Substitutions in an antibody Fv against an Imm1 family immunity protein

The target was an Imm1 family immunity protein from Prauserella, possibly a single domain of it. The site lay across several β-strands and their adjoining loops, where aromatic and aliphatic side chains sat beside exposed backbone groups.

Target sequence: MVALDAWYDHDGPTRVTTAAELDAVLDTVAAMSGPTLVAFNAADDPASAGLLNVGLDAERGVGVVHHAGRGRGYFSLGEASNVDTMLYYYMGSDTEFPPQSEIPVADVRRAAHEYFVNGALPASVIRWQRDERSTV

The binder was an antibody Fv, made of the variable domains of a heavy chain (HC) and a light chain (LC).

Starting design: VH: QVQLVQSGAEVKKPGASVKVSCKASGYKLADYWLGWFRQAPGQGLEWIGDIHPFTRLRNYNEIFKGKATMTADTSTNTAYMELSSLRSEDTAVYYCSRQTEEGAFGYWGQGTLVTVSS VL: DIQMTQRPDSLSASVGDRVTMSCKSSQSLFSKRNKRNALTWYQQKPGQPPKLLIYWASTRESGVPDRFSGSGSGTDFTFTISSLQPEDIATYYCQNLLYYPRTFGQGTKVEIK

Residues are numbered sequentially along each chain, not by an antibody scheme. All structures and binding effects described here were predicted by computation, and none was measured.

In the starting model, CDR-H2 lay against the target's strands, while CDR-H1 and CDR-H3 both reached target His10. CDR-L1 met the target segment from Ser33 to Thr36, and CDR-L3 met the stretch around target Asp94. Each variant was made from the running best, initially the starting design, and compared with it.

1. HC Leu57→Thr made predicted affinity fall sharply. This CDR-H2 leucine had rested against target His66, and the variant could not be placed reliably on the target. Threonine is shorter, more polar and branched nearer the backbone, so it may have been unable to supply the same nonpolar contact.

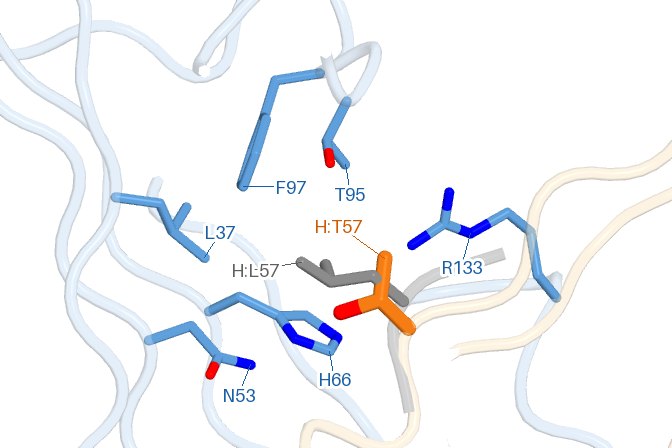
HC Leu57→Thr near target Asn53, His66 and Thr95, with the old side chain in gray, the new one in orange and target residues in blue. The close-ups each come from a single predicted structure, whose polar contacts are dashed; the description keeps to bonds found in a majority of the models.

2. LC Arg33→Gln was expected to give a much weaker binder. From CDR-L1, the arginine had hydrogen-bonded to target Thr36 and the backbone of target Ser33 and Pro35, while lying against target Gly34 and Tyr89. No dependable binding geometry emerged for the variant. Glutamine can donate hydrogen bonds, but probably lacked the reach and the broad, charged guanidinium group needed to span these partners.

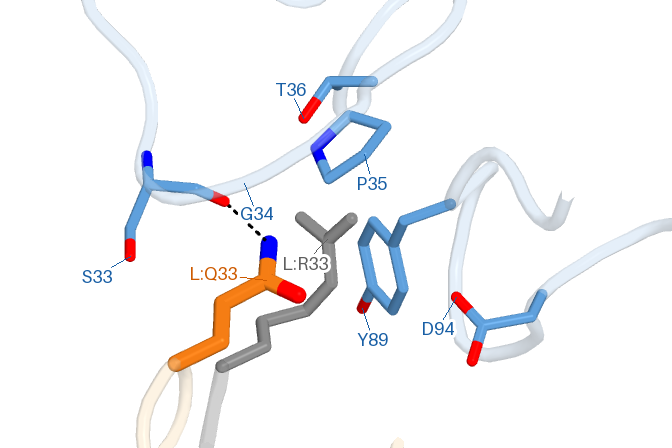
LC Arg33→Gln beside target Ser33, Gly34, Pro35 and Thr36.

3. HC Phe54→Ile was inferior by the score. The CDR-H2 phenylalanine had covered a patch formed by target Trp7, Ala39, Asn41 and Leu51. Isoleucine's contacts remained uncertain, but because it is also nonpolar, the result suggested that the ring's size or flat shape mattered.

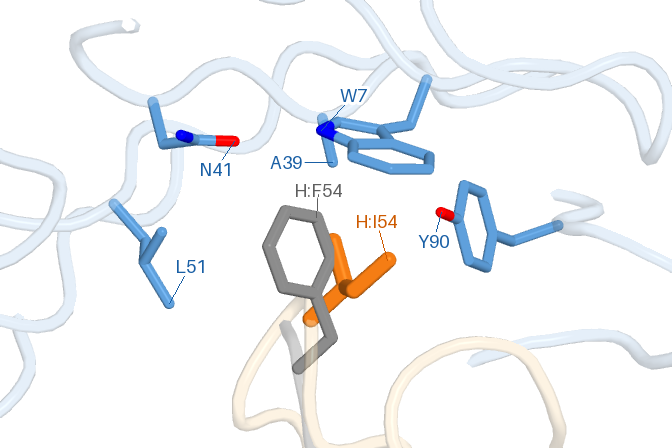
HC Phe54→Ile among target Trp7, Ala39, Asn41 and Leu51.

4. LC Arg33→Ile was expected to reduce affinity greatly. Isoleucine has no side-chain donor to replace arginine's hydrogen bonds to target Ser33, Pro35 and Thr36. The modelled complex was too uncertain to inspect, but hydrocarbon bulk alone appeared to be a poor match for this polar segment.

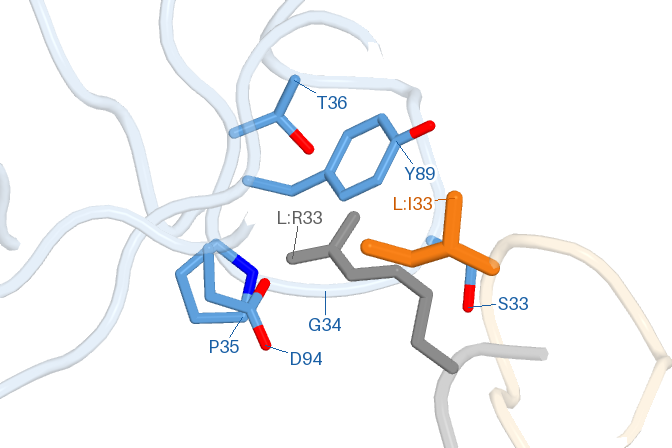
LC Arg33→Ile with target Ser33, Pro35, Thr36 and Tyr89.

5. With HC Phe54→Val, predicted affinity fell. Valine offers much less surface than phenylalanine to the patch around target Trp7 and Leu51, although its placement could not be established. Together with the isoleucine variant, it pointed to a preference for a broad ring over a branched aliphatic group.

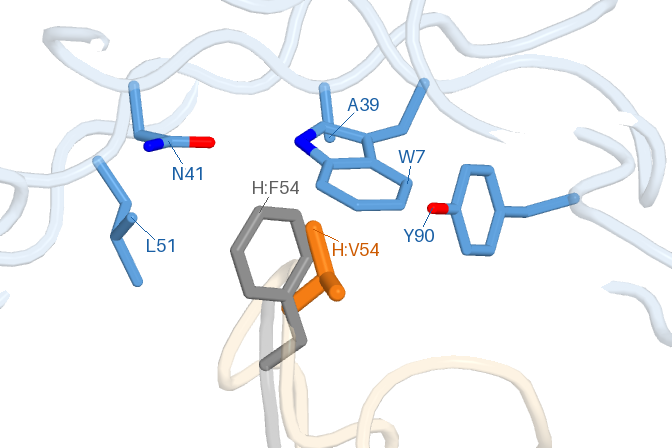
HC Phe54→Val near target Trp7, Leu51 and Tyr90.

6. LC Arg33→Ser was far inferior by the score and yielded no trustworthy model of the complex. Serine is polar, but was probably too short to bridge the target's Ser33 to Thr36 segment and Tyr89. Neither an amide, a hydrocarbon nor a hydroxyl had stood in for this arginine.

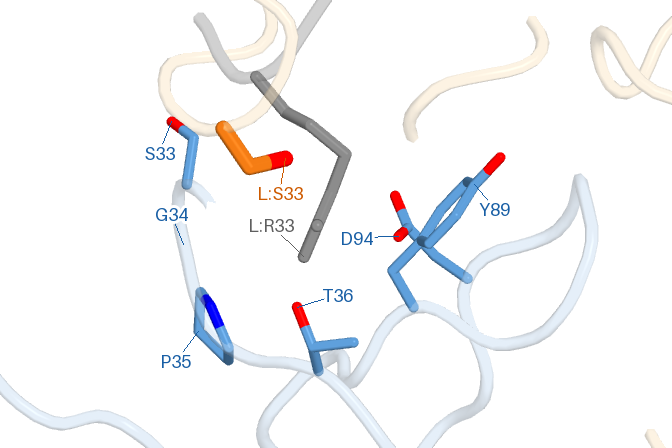
LC Arg33→Ser alongside target Ser33, Thr36, Tyr89 and Asp94.

7. HC Thr55→Ser was expected to enhance affinity, and the variant became the running best. Without the methyl group, this CDR-H2 residue stopped packing against target Asn53, but kept its backbone hydrogen bond to that residue and its contact with target Tyr90. HC Leu57 shifted from target His66 to Tyr90, and HC Trp33 gained packing against target Tyr90 and Met91. The smaller side chain may have let its neighbors settle more favorably in this version of the binder.

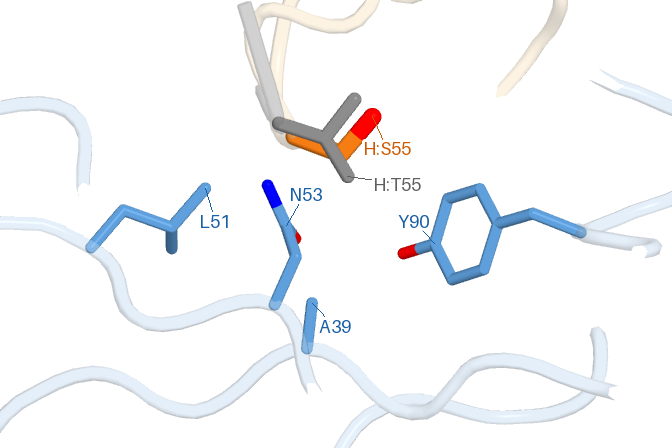
HC Thr55→Ser beside target Leu51, Asn53 and Tyr90.

8. Predicted affinity dropped steeply with HC Arg56→Pro. The CDR-H2 arginine had lain against target Ala68 and hydrogen-bonded to the backbone of target Gly69. Proline cannot donate that bond, and its ring may also have distorted the loop, though the variant had no reliable pose in which to check this.

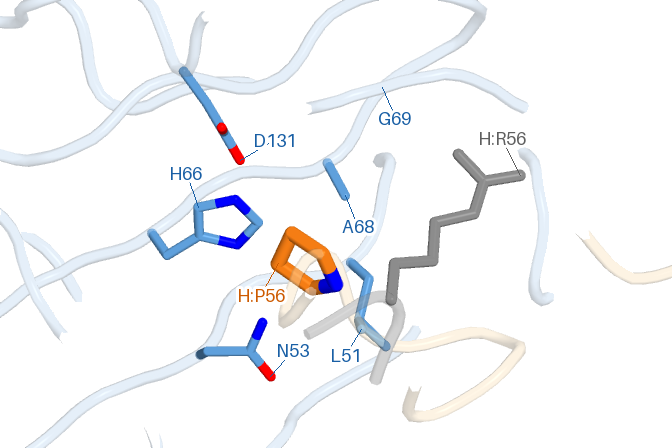
HC Arg56→Pro, laid onto the earlier design's pose, near target His66, Ala68 and Gly69.

9. HC Gly103→Asp / LC Leu98→Asn was expected to be a weaker binder. In CDR-H3, aspartate pressed against target Gly92, which glycine had only grazed. In CDR-L3, asparagine just brushed target Asp94, where leucine had made no lasting target contact. Elsewhere, HC Leu57 regained target His66 and HC Thr71 lost target Val136. Partly burying polar groups without new hydrogen bonds to the target may have been costly, but neither substitution was tested alone.

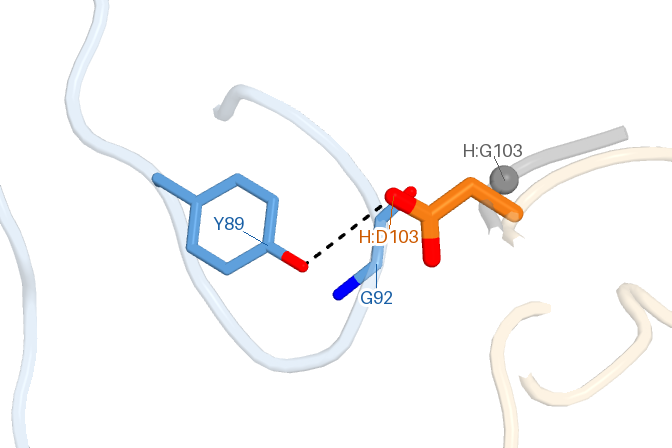
HC Gly103→Asp with target Tyr89 and Gly92.

10. HC Asn59→Gly was expected to reduce affinity by a large margin. This CDR-H2 asparagine had packed against and hydrogen-bonded to target Thr95, and had also bonded to the backbone of target Glu96. Glycine made no persistent contact, and LC Tyr100 lost its packing against target Leu87. Removing a polar link to this strand was the likely cause, perhaps along with added backbone flexibility.

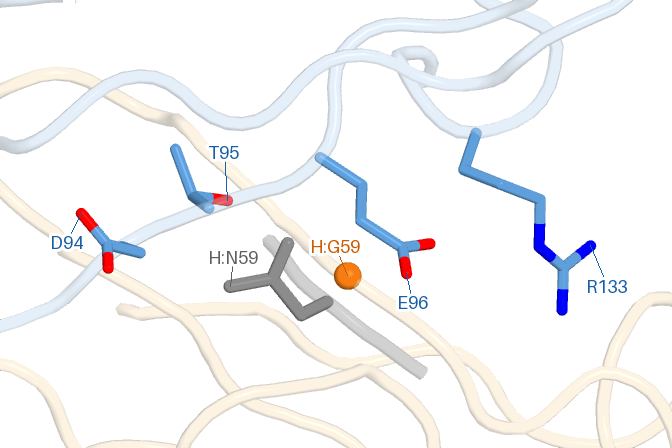
HC Asn59→Gly next to target Asp94, Thr95 and Glu96.

11. With HC Glu101→Ile, predicted affinity rose, and the substitution was carried forward. Both the old and the new CDR-H3 side chains lay against target His10. Isoleucine may have covered the histidine ring without the cost of stripping water from a carboxylate. The gain came even though HC Trp33 lost packing against target Tyr90, and HC Thr71 against target Val136.

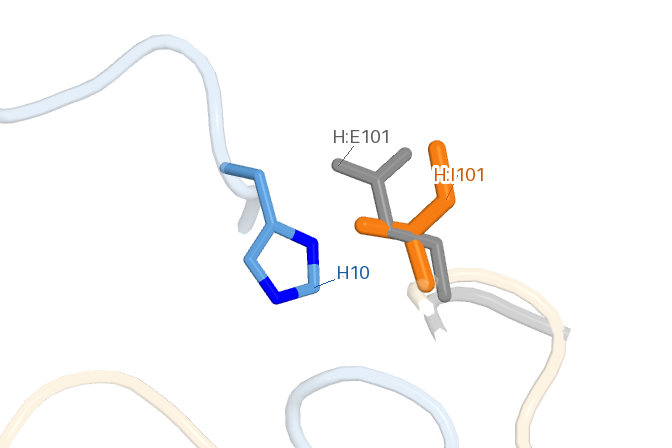
HC Glu101→Ile beside target His10.

12. HC Arg56→Met was inferior to the running best by the score. Methionine preserved the contact with target Ala68 but not the hydrogen bond to the backbone of target Gly69, and LC Tyr100 lost its packing against target Glu96. The penalty was milder than with proline, suggesting that a long, flexible side chain did part of arginine's job and that the polar tip also contributed.

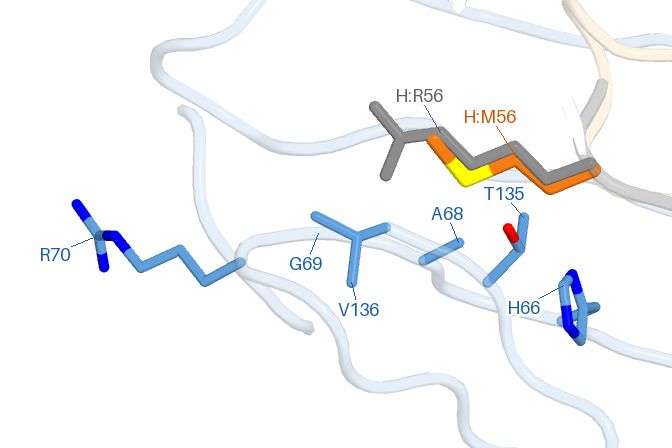
HC Arg56→Met near target Ala68, Gly69 and Arg70.

13. HC Gln99→Lys was expected to be a stronger binder and became the running best. The CDR-H3 glutamine had only skimmed target Gly92 and Ser93, whereas lysine packed against that serine and hydrogen-bonded to it. HC Trp33 also recovered its packing against target Tyr90. Lysine's extra length probably brought a donor within reach of this turn in the target.

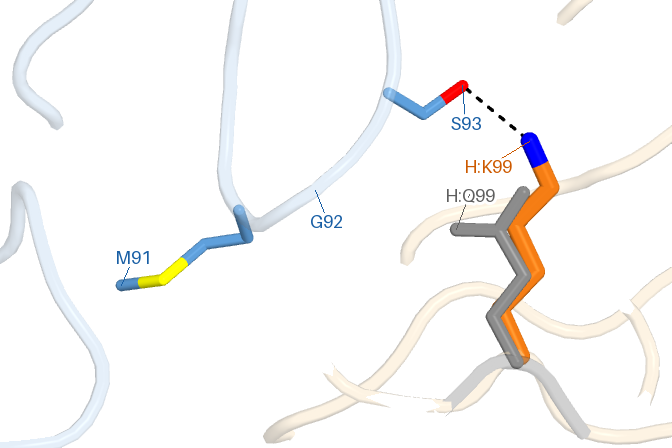
HC Gln99→Lys with target Met91, Gly92 and Ser93.

14. LC Tyr100→Gln left predicted affinity essentially unchanged and was not kept. The CDR-L3 tyrosine had packed against target Leu87 and Glu96 and hydrogen-bonded to the backbone of target Asp94. Glutamine retained only the contact with target Glu96, but HC Asn59 picked up a bond to the backbone of target Asp94, which may have offset the losses.

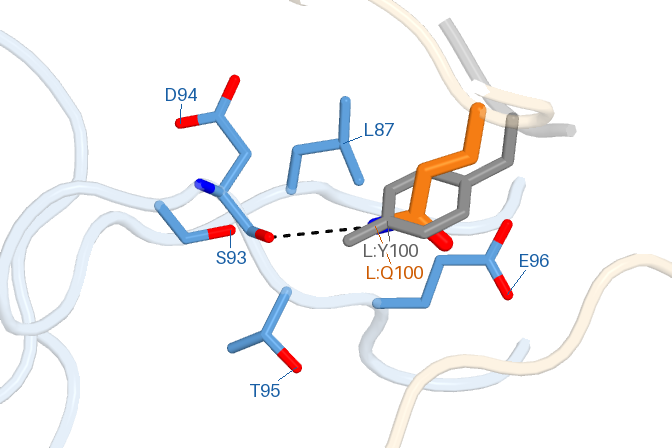
LC Tyr100→Gln near target Leu87, Asp94 and Glu96.

15. LC Asn34→Phe / LC Tyr100→Phe was superior by the score, and both substitutions were carried forward. In CDR-L1, LC Phe34 lay against target Tyr89, where asparagine had made no stable target contact. LC Phe100 gave up tyrosine's hydrogen bond but packed against target Leu87, Asp94 and Glu96. HC Asn59 exchanged its contacts with target Thr95 for a bond to the backbone of target Asp94, and HC Lys99 gained one to the backbone of target Gly92. LC Arg33 regained packing against target Gly34, while HC Trp33 lost it against target Tyr90. The new aromatic pairing was a plausible source of the gain, but the two substitutions could not be credited separately.

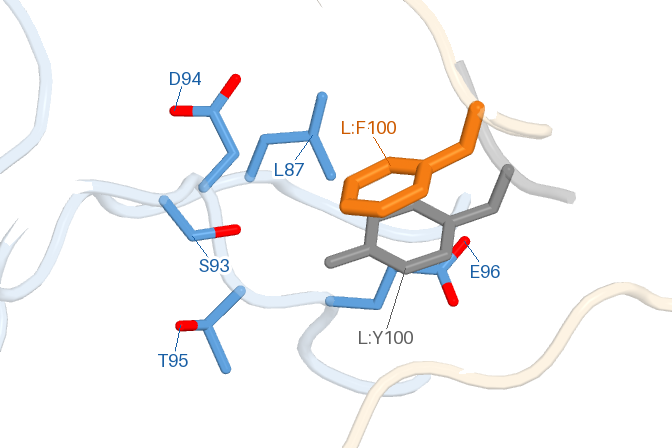
LC Tyr100→Phe alongside target Leu87, Asp94, Thr95 and Glu96.

16. HC Ser55→Tyr was expected to reduce affinity severely. Tyrosine kept the backbone bond to target Asn53 and the contact with target Tyr90. It added hydrogen bonds to target Trp7 and Asn41 and packing against target Trp7, Ala39 and Leu51. HC Trp33 regained packing against target Tyr90, and HC Lys65 formed a salt bridge with target Glu96. However, HC Phe54 lost target Trp7, and HC Tyr32 lost target His10. The large ring probably competed for the patch that HC Phe54 already occupied, so that its new contacts came at the expense of the overall fit.

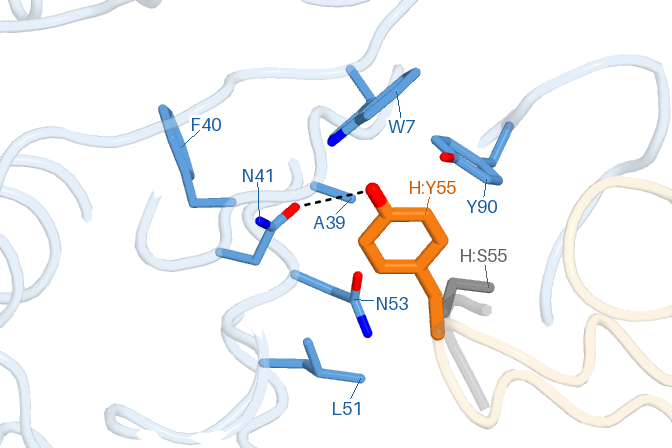
HC Ser55→Tyr among target Trp7, Asn41, Leu51, Asn53 and Tyr90.

17. HC Ser55→Thr, a return to the starting residue, was about level by the score, so serine stayed. Threonine again packed against target Asn53, and HC Leu57 moved from target Tyr90 back to His66. Serine's earlier advantage therefore seemed to depend on the rest of the design, for reasons the contacts did not reveal.

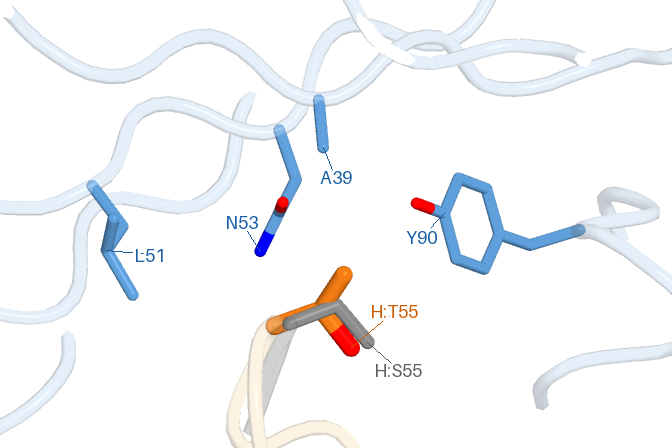
HC Ser55→Thr near target Ala39, Leu51, Asn53 and Tyr90.

The best design overall was variant 15, which was expected to be a far stronger binder than the starting design. It carried HC Thr55→Ser / HC Gln99→Lys / HC Glu101→Ile / LC Asn34→Phe / LC Tyr100→Phe.

Final design: VH: QVQLVQSGAEVKKPGASVKVSCKASGYKLADYWLGWFRQAPGQGLEWIGDIHPFSRLRNYNEIFKGKATMTADTSTNTAYMELSSLRSEDTAVYYCSRKTIEGAFGYWGQGTLVTVSS VL: DIQMTQRPDSLSASVGDRVTMSCKSSQSLFSKRFKRNALTWYQQKPGQPPKLLIYWASTRESGVPDRFSGSGSGTDFTFTISSLQPEDIATYYCQNLLYFPRTFGQGTKVEIK

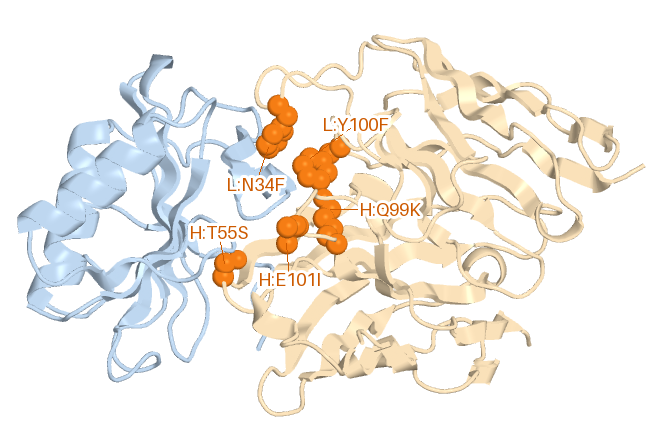
The whole final complex, with the target in pale blue, the binder in pale orange and the side chains that differ from the start as orange spheres.

Against this target, the predictions favored an interface carried by CDR-H2 and LC Arg33. Exposed target backbone was best met by side chains able to donate hydrogen bonds to it: LC Arg33 at target Ser33 and Pro35, HC Arg56 at target Gly69, and HC Asn59 at target Asp94 and Glu96. On the strands, the predictions favored an aromatic ring at HC 54 over target Trp7 and Leu51, a small serine or threonine beside it at HC 55, and leucine over threonine at HC 57.

Around that core, they favored a long donor, lysine, at HC 99 near target Gly92 and Ser93, and a nonpolar isoleucine at HC 101 against target His10. Phenylalanines at LC 34 and LC 100 were favored as a pair, although LC 100 also tolerated glutamine. The predictions argued against replacing the arginines at LC 33 and HC 56, especially with proline at the latter, and against glycine at HC 59, branched aliphatic residues at HC 54, a bulky ring at HC 55, and the combination of aspartate at HC 103 with asparagine at LC 98.